Mutations in an antibody Fv directed at a cytochrome b5 domain

A histidine followed by a proline and two glycines, the motif that helps cytochromes b5 hold their heme, marks the site considered here. The target is the heme-binding domain of probable cytochrome b5 2 from Schizosaccharomyces pombe, and the binder is an antibody Fv.

Target sequence: EKTITVEEVLKHNTRDDLYIVVKDKVYDISKFLDAHPGGEEVLVDLAGRDASGPFEDVGHSEDAQELLEKFYIGNLL

Starting binder: VH: EVQLQQSGAELARPGASVKLSCKASGYTFTKSQIQWVKQRPGQGLEWIGAINPNSGKARYIQNFKGKATLTADKSSSTAYMQLSSLASEDSAVYYCARAPIKLLYVTVDYWGQGTSVTVSS VL: DIVMTQSPASLSMAIGEKVTIRCITSTDIAFVLNWYQQKPGEPPKLLISEATKLRPGVPSRFSSSGYGTDFVFTIENMLSEDVADYYCLQLFLLPLTFGGGTKLEIK

In silico complex, binder last:
Amino acid sequence: EKTITVEEVLKHNTRDDLYIVVKDKVYDISKFLDAHPGGEEVLVDLAGRDASGPFEDVGHSEDAQELLEKFYIGNLL
Amino acid sequence: EVQLQQSGAELARPGASVKLSCKASGYTFTKSQIQWVKQRPGQGLEWIGAINPNSGKARYIQNFKGKATLTADKSSSTAYMQLSSLASEDSAVYYCARAPIKLLYVTVDYWGQGTSVTVSS
Amino acid sequence: DIVMTQSPASLSMAIGEKVTIRCITSTDIAFVLNWYQQKPGEPPKLLISEATKLRPGVPSRFSSSGYGTDFVFTIENMLSEDVADYYCLQLFLLPLTFGGGTKLEIK
């Protein structure tokens, strides 16, 4: 499996090129933003950062992590 | 508890506009979207669009761009949908519904009672 | 747009029989699917969220399963009060799209 550095994740911090980290896994959500039912604004503030806290704070179920797997690109080093 | 109270029935002429209201109570208005759904007599449900009351940002299905305009008033916890250039195909019941916002998706959980719009020729 | 193919369009069942309604999606939506019941003259009522999660106050004879593209809604032991239209809704990607609905009647 691919490993991705914190430094690499930080480079992906724009609407068109957006990575987030949840529980040491890296996700590319760039193509999801325009079609996001909740609106892109809920995710843009997490760009290039660890979203584990915000993910837990909104009370996502264990099944919600499986949704993230659709966007998985590697593990955080 | 959570309640969405919609405005009363509308009778309109072709070419006119109507503005429907949806007053929310029993929850924090700005933490959920308001969704709008159309249902013609004897037909299924059709999604129109949604508004985030906090940002004021609205999204529409293509068919309703230019037809529907969504707004929200935070001070009165009321969402609005204006339908313009009314035609016979706009005769329907229109629902508002609450959708709590989550990071990855939304949930449409509570619905208003619906507003009937009749466009007479 | 995600196409929601709901079947059957209508169904006549006797009291006590098992009702099965299917919803097939054109794209993988994981578990992000709701089921609604709509009785004549009333707004839709959410019965099941996230494909399998029964809402508080909804009788346990209602259930649903599925993941990805194939979803099944079930009523065990149909009662007369279950006469209604039923709809699936995907909430994964905009625009939100409903299935065509299922009219459930007593045989």

All structures and outcomes below are computed predictions, and none has been checked by experiment. Binder residues carry the prefix VH or VL and are numbered sequentially along each chain; residues without a prefix belong to the target. Each variant is made from, and compared with, the template, meaning the best design so far.

VH I101V shortens a CDR-H3 isoleucine that only grazes target G38 and V42. Within the binder, this change does not appreciably alter predicted affinity, and it is not retained. The valine rests against both residues, which suggests that either branched side chain fits here.

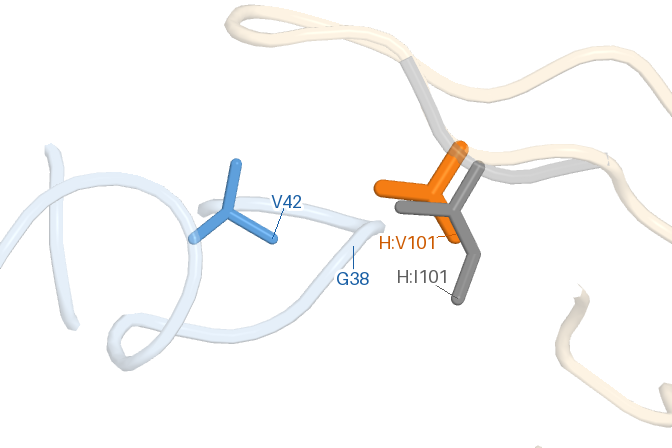
VH I101V beside target G38 and V42, with the old side chain gray, the new one orange and target residues blue. The close-ups each come from a single predicted structure, whose polar contacts are dashed; a bond that most other predictions lack is treated as absent in the text.

VH K102R+L103H replaces a CDR-H3 lysine lying against H60 and a leucine that contacts L43, L46, P54, F55 and V58 while hydrogen-bonding through its backbone to H36 and H60. The model says the pair weakens the interface. The pose shifts, and neither new residue keeps a stable contact. Histidine may be too polar for the leucine's surroundings, although the arginine could also contribute.

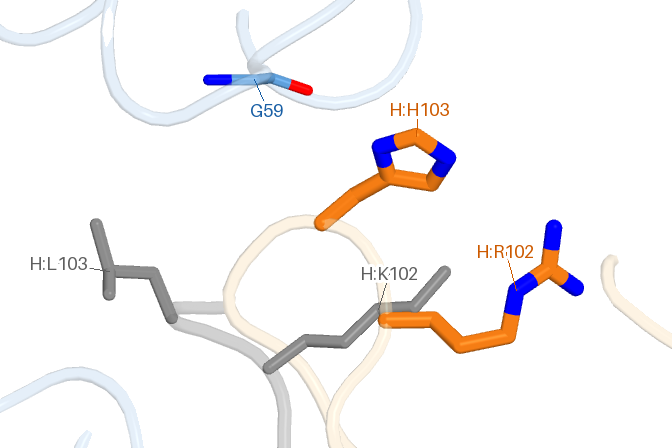
VH K102R+L103H near target G59, with the old binder laid onto the new pose.

VH Y105F + VL L93S alters a CDR-H3 tyrosine touching H60 and L67 and a CDR-L3 leucine touching F32 and A35. Compared with the template, the variant produces far looser predicted binding. It cannot be placed reliably on the target, so the loss of the tyrosine hydroxyl and the loss of the leucine's nonpolar bulk both remain possible causes.

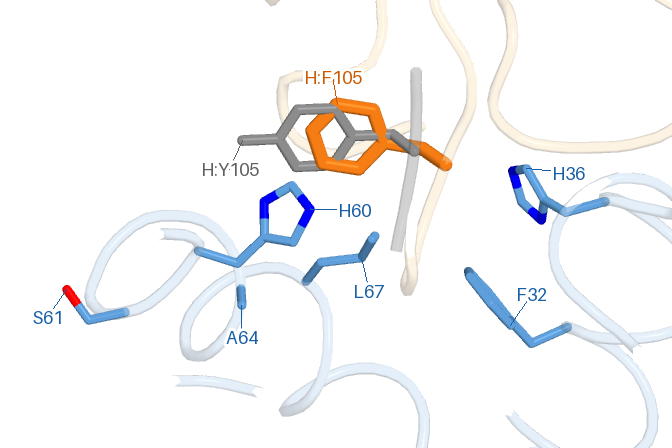
VH Y105F with target H36, H60, A64 and L67.

VL A30P changes a CDR-L1 alanine that lightly brushes L67 and K70. The mutation leaves predicted affinity about the same, and the template stands. Proline makes fuller contact with both residues, but apparently the added surface is worth little.

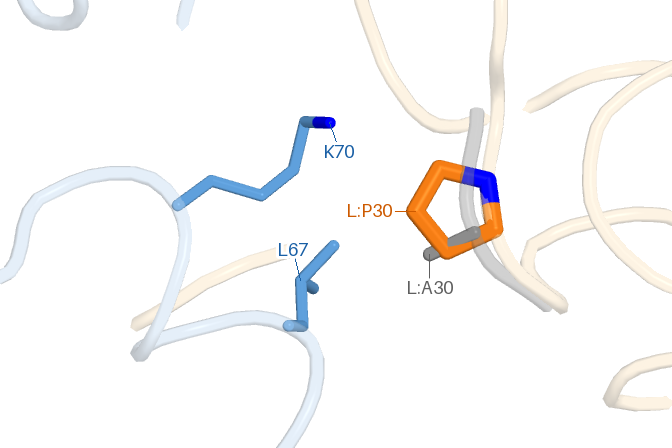
VL A30P beside target L67 and K70.

VH V106I + VL D28E lengthens a CDR-H3 valine resting on P37 and a CDR-L1 aspartate paired with K70. According to the model, the interface is about as strong as before, and neither mutation is adopted. Both conservative replacements keep their partners, which probably explains the tolerance, although VH K57 loses its salt bridge to E40.

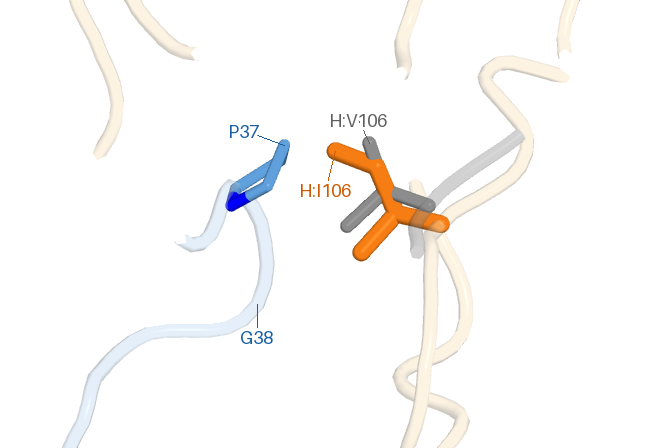
VH V106I beside target P37 and G38.

VH R59F + VL D28A removes a CDR-H2 arginine that hydrogen-bonds to the D34 backbone, along with the aspartate that pairs with K70. Relative to the template, the computed binding is much looser. No dependable binding geometry emerges. Neither new side chain can reproduce the polar interaction it replaces, but the two effects cannot be separated.

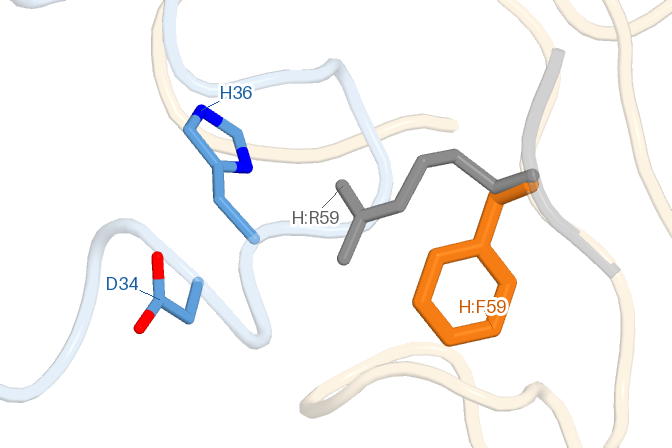
VH R59F near target D34 and H36, with the variant laid onto the template's pose.

VH K102S + VL L94M changes the lysine beside H60 and a CDR-L3 leucine that covers A35, H36 and P37 and shares a backbone hydrogen bond with A35. Together the mutations decrease predicted affinity. The serine only skims H36, V42 and H60. The methionine keeps the A35 interactions but leaves H36 and P37, and VL L96 also loses P37. Thinner coverage of this target loop is a plausible cause.

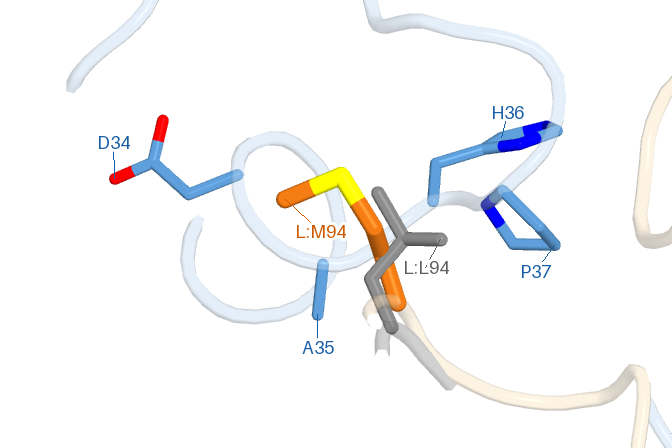
VL L94M with target D34, A35, H36 and P37.

VL L91D+F92H replaces a CDR-L3 leucine that scarcely reaches P37 and a phenylalanine lying on L67 and K70. The model says the pair strengthens the interface, and this variant becomes the template. The aspartate remains marginal to P37, while the histidine contacts F32 and L67.

CDR-H3 also resettles: VH I101 meets G38 and the VH K102 backbone bonds to H36, while VH L103 gives up L46 and P54. The gain may come from this rearrangement and cannot be assigned to either mutation alone.

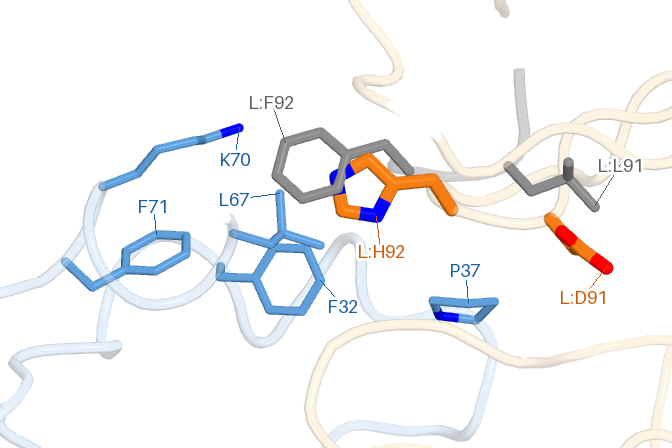
VL L91D+F92H with target F32, P37, L67 and K70.

VH L104W + VL L93N changes a CDR-H3 leucine nestled among F32, L67, L68 and F71, and the CDR-L3 leucine that also touches F32. Against the new template, the variant produces far looser predicted binding. The model finds no trustworthy pose. Tryptophan may be too large for this hydrophobic patch, asparagine too polar, or both.

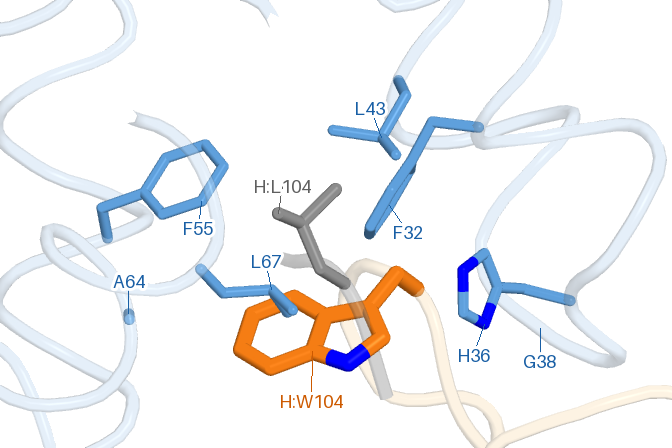
VH L104W with target F32, H36, F55 and L67.

VH S55N+L103G alters a CDR-H2 serine hydrogen-bonded to E41 and the leucine that now contacts I20, L43, F55 and L68. The change lowers the binder's expected affinity. Asparagine preserves the bond to E41, whereas glycine keeps its backbone bond to H36 but loses the one to H60 and all the hydrophobic packing. The missing leucine side chain is therefore the likelier cause.

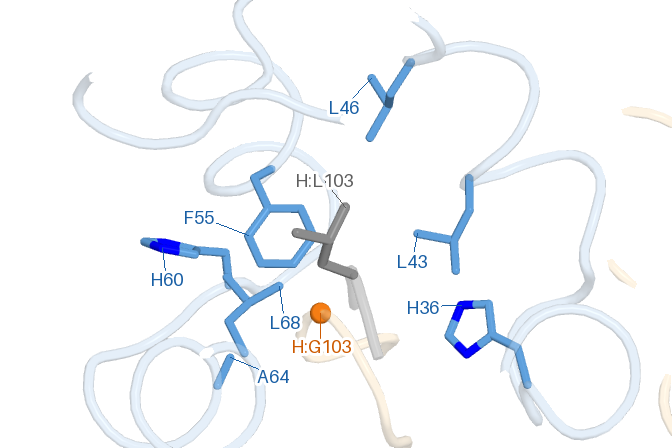
VH L103G with target H36, L43, F55, H60 and L68.

VH S55K changes that same serine, still bonded to E41, on its own. The model indicates a stronger interface, and the mutation is carried forward. The lysine trades the E41 contact for a salt bridge with D45. Its length and positive charge appear to suit this acidic helix.

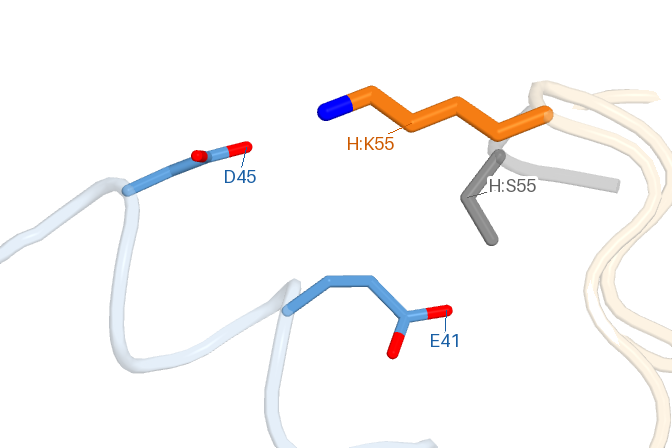
VH S55K beside target E41 and D45.

VH Y105F + VL F31K changes the tyrosine, now resting on A64, and a CDR-L1 phenylalanine lying across D63 and L67. Compared with the template, predicted binding is far looser. VH F105 contacts H60 and L67, and VL K31 forms salt bridges with D63 and E66 but leaves L67. Elsewhere, VH K55 loses D45 and VH K102 loses its bond to H36, so the new charge pairs seem not to repay the disruption. Both variants containing VH Y105F fare badly, though neither isolates it.

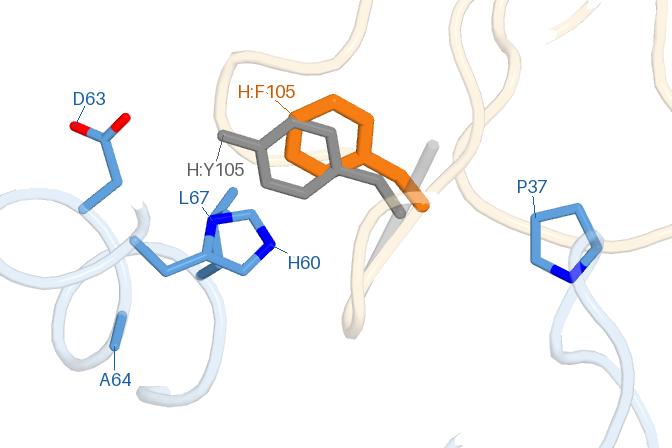
VH Y105F with target H60, D63, A64 and L67.

VH P100I + VL I29A changes residues in CDR-H3 and CDR-L1 that have no persistent contact with the target. The pair increases predicted affinity and enters the template. Neither new residue engages the target, so the contacts do not explain the gain; an effect on loop shape is one possibility.

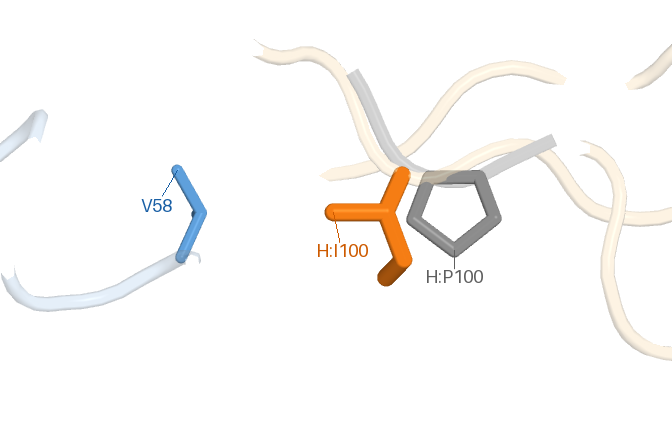
VH P100I with target V58.

VL L93V shortens the leucine that touches F32. The model says this leaves the strength of the interface essentially intact, and the template is unchanged. Valine contacts A35 instead, and VH Q33 regains contact with G38. One nonpolar contact appears to substitute for another.

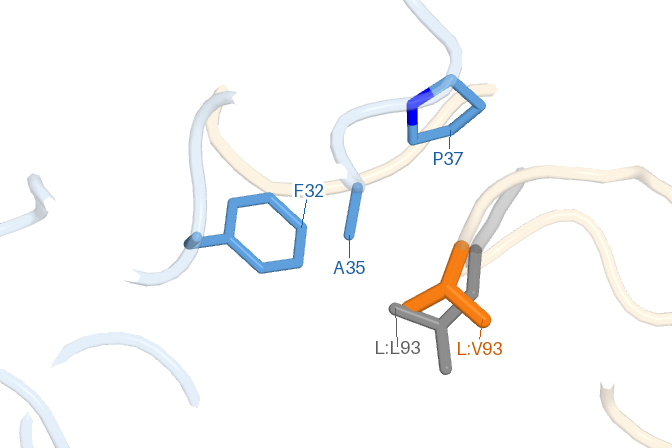
VL L93V beside target F32, A35 and P37.

VH Q33N + VL L93V combines that mutation with the shortening of a CDR-H1 glutamine bonded to the P37 backbone. Compared with the template, the variant produces roughly equivalent predicted binding and is not adopted. The asparagine bonds to the G38 backbone and the valine again meets A35, suggesting that nearby partners can accommodate both shorter side chains.

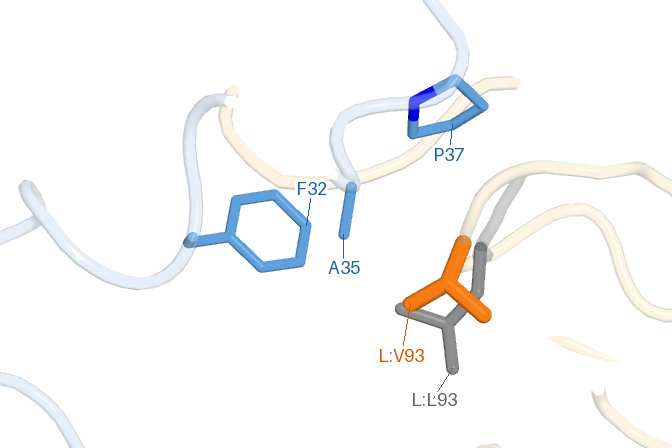
VL L93V, in the variant that also carries VH Q33N, with target F32, A35 and P37.

The best design overall carries VH S55K+P100I and VL I29A+L91D+F92H. Its interface is modelled with confidence, and it is predicted to bind far better than the starting Fv.

Final binder: VH: EVQLQQSGAELARPGASVKLSCKASGYTFTKSQIQWVKQRPGQGLEWIGAINPNKGKARYIQNFKGKATLTADKSSSTAYMQLSSLASEDSAVYYCARAIIKLLYVTVDYWGQGTSVTVSS VL: DIVMTQSPASLSMAIGEKVTIRCITSTDAAFVLNWYQQKPGEPPKLLISEATKLRPGVPSRFSSSGYGTDFVFTIENMLSEDVADYYCLQDHLLPLTFGGGTKLEIK

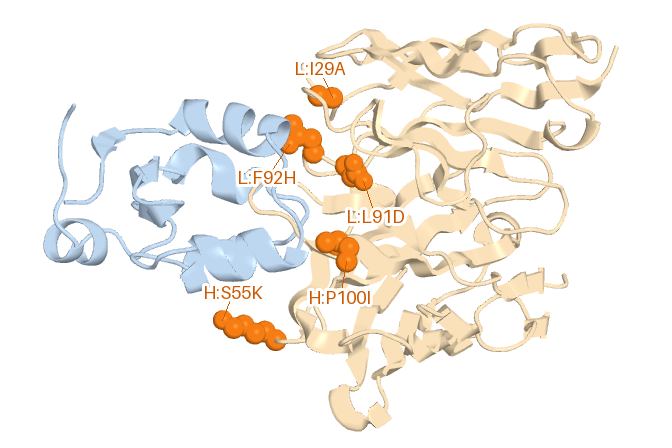
The final complex, with the target pale blue, the binder pale orange and side chains that differ from the start as orange spheres.

The predictions favor a binder that meets the target's hydrophobic surface with medium-sized aliphatic side chains: VH L103 against I20, F55 and L68, and VH L104 against F32, L67, L68 and F71. The rings of VL F31 and VL H92 cover L67, and VL position 93 accepts leucine or valine. The stretch from A35 to G38 is held by hydrogen bonds from VH Q33, VH N52 and the backbones of VH K102, VH L103 and VL L94, with nonpolar support from VH I101, VH V106 and VL L94.

Around this core, the model favors complementary charges, pairing VH K55 with D45, VH R59 with E41, VL D28 with K70 and VL K53 with D63. Loop residues that do not touch the target can matter as well. On the evidence of paired mutations only, the predictions argue against histidine or glycine at VH 103, tryptophan at VH 104, polar residues at VL 93 and loss of the acid at VL 28, and against replacing VH R59, VH K102, VH Y105, VL F31 or VL L94 with the residues tried here.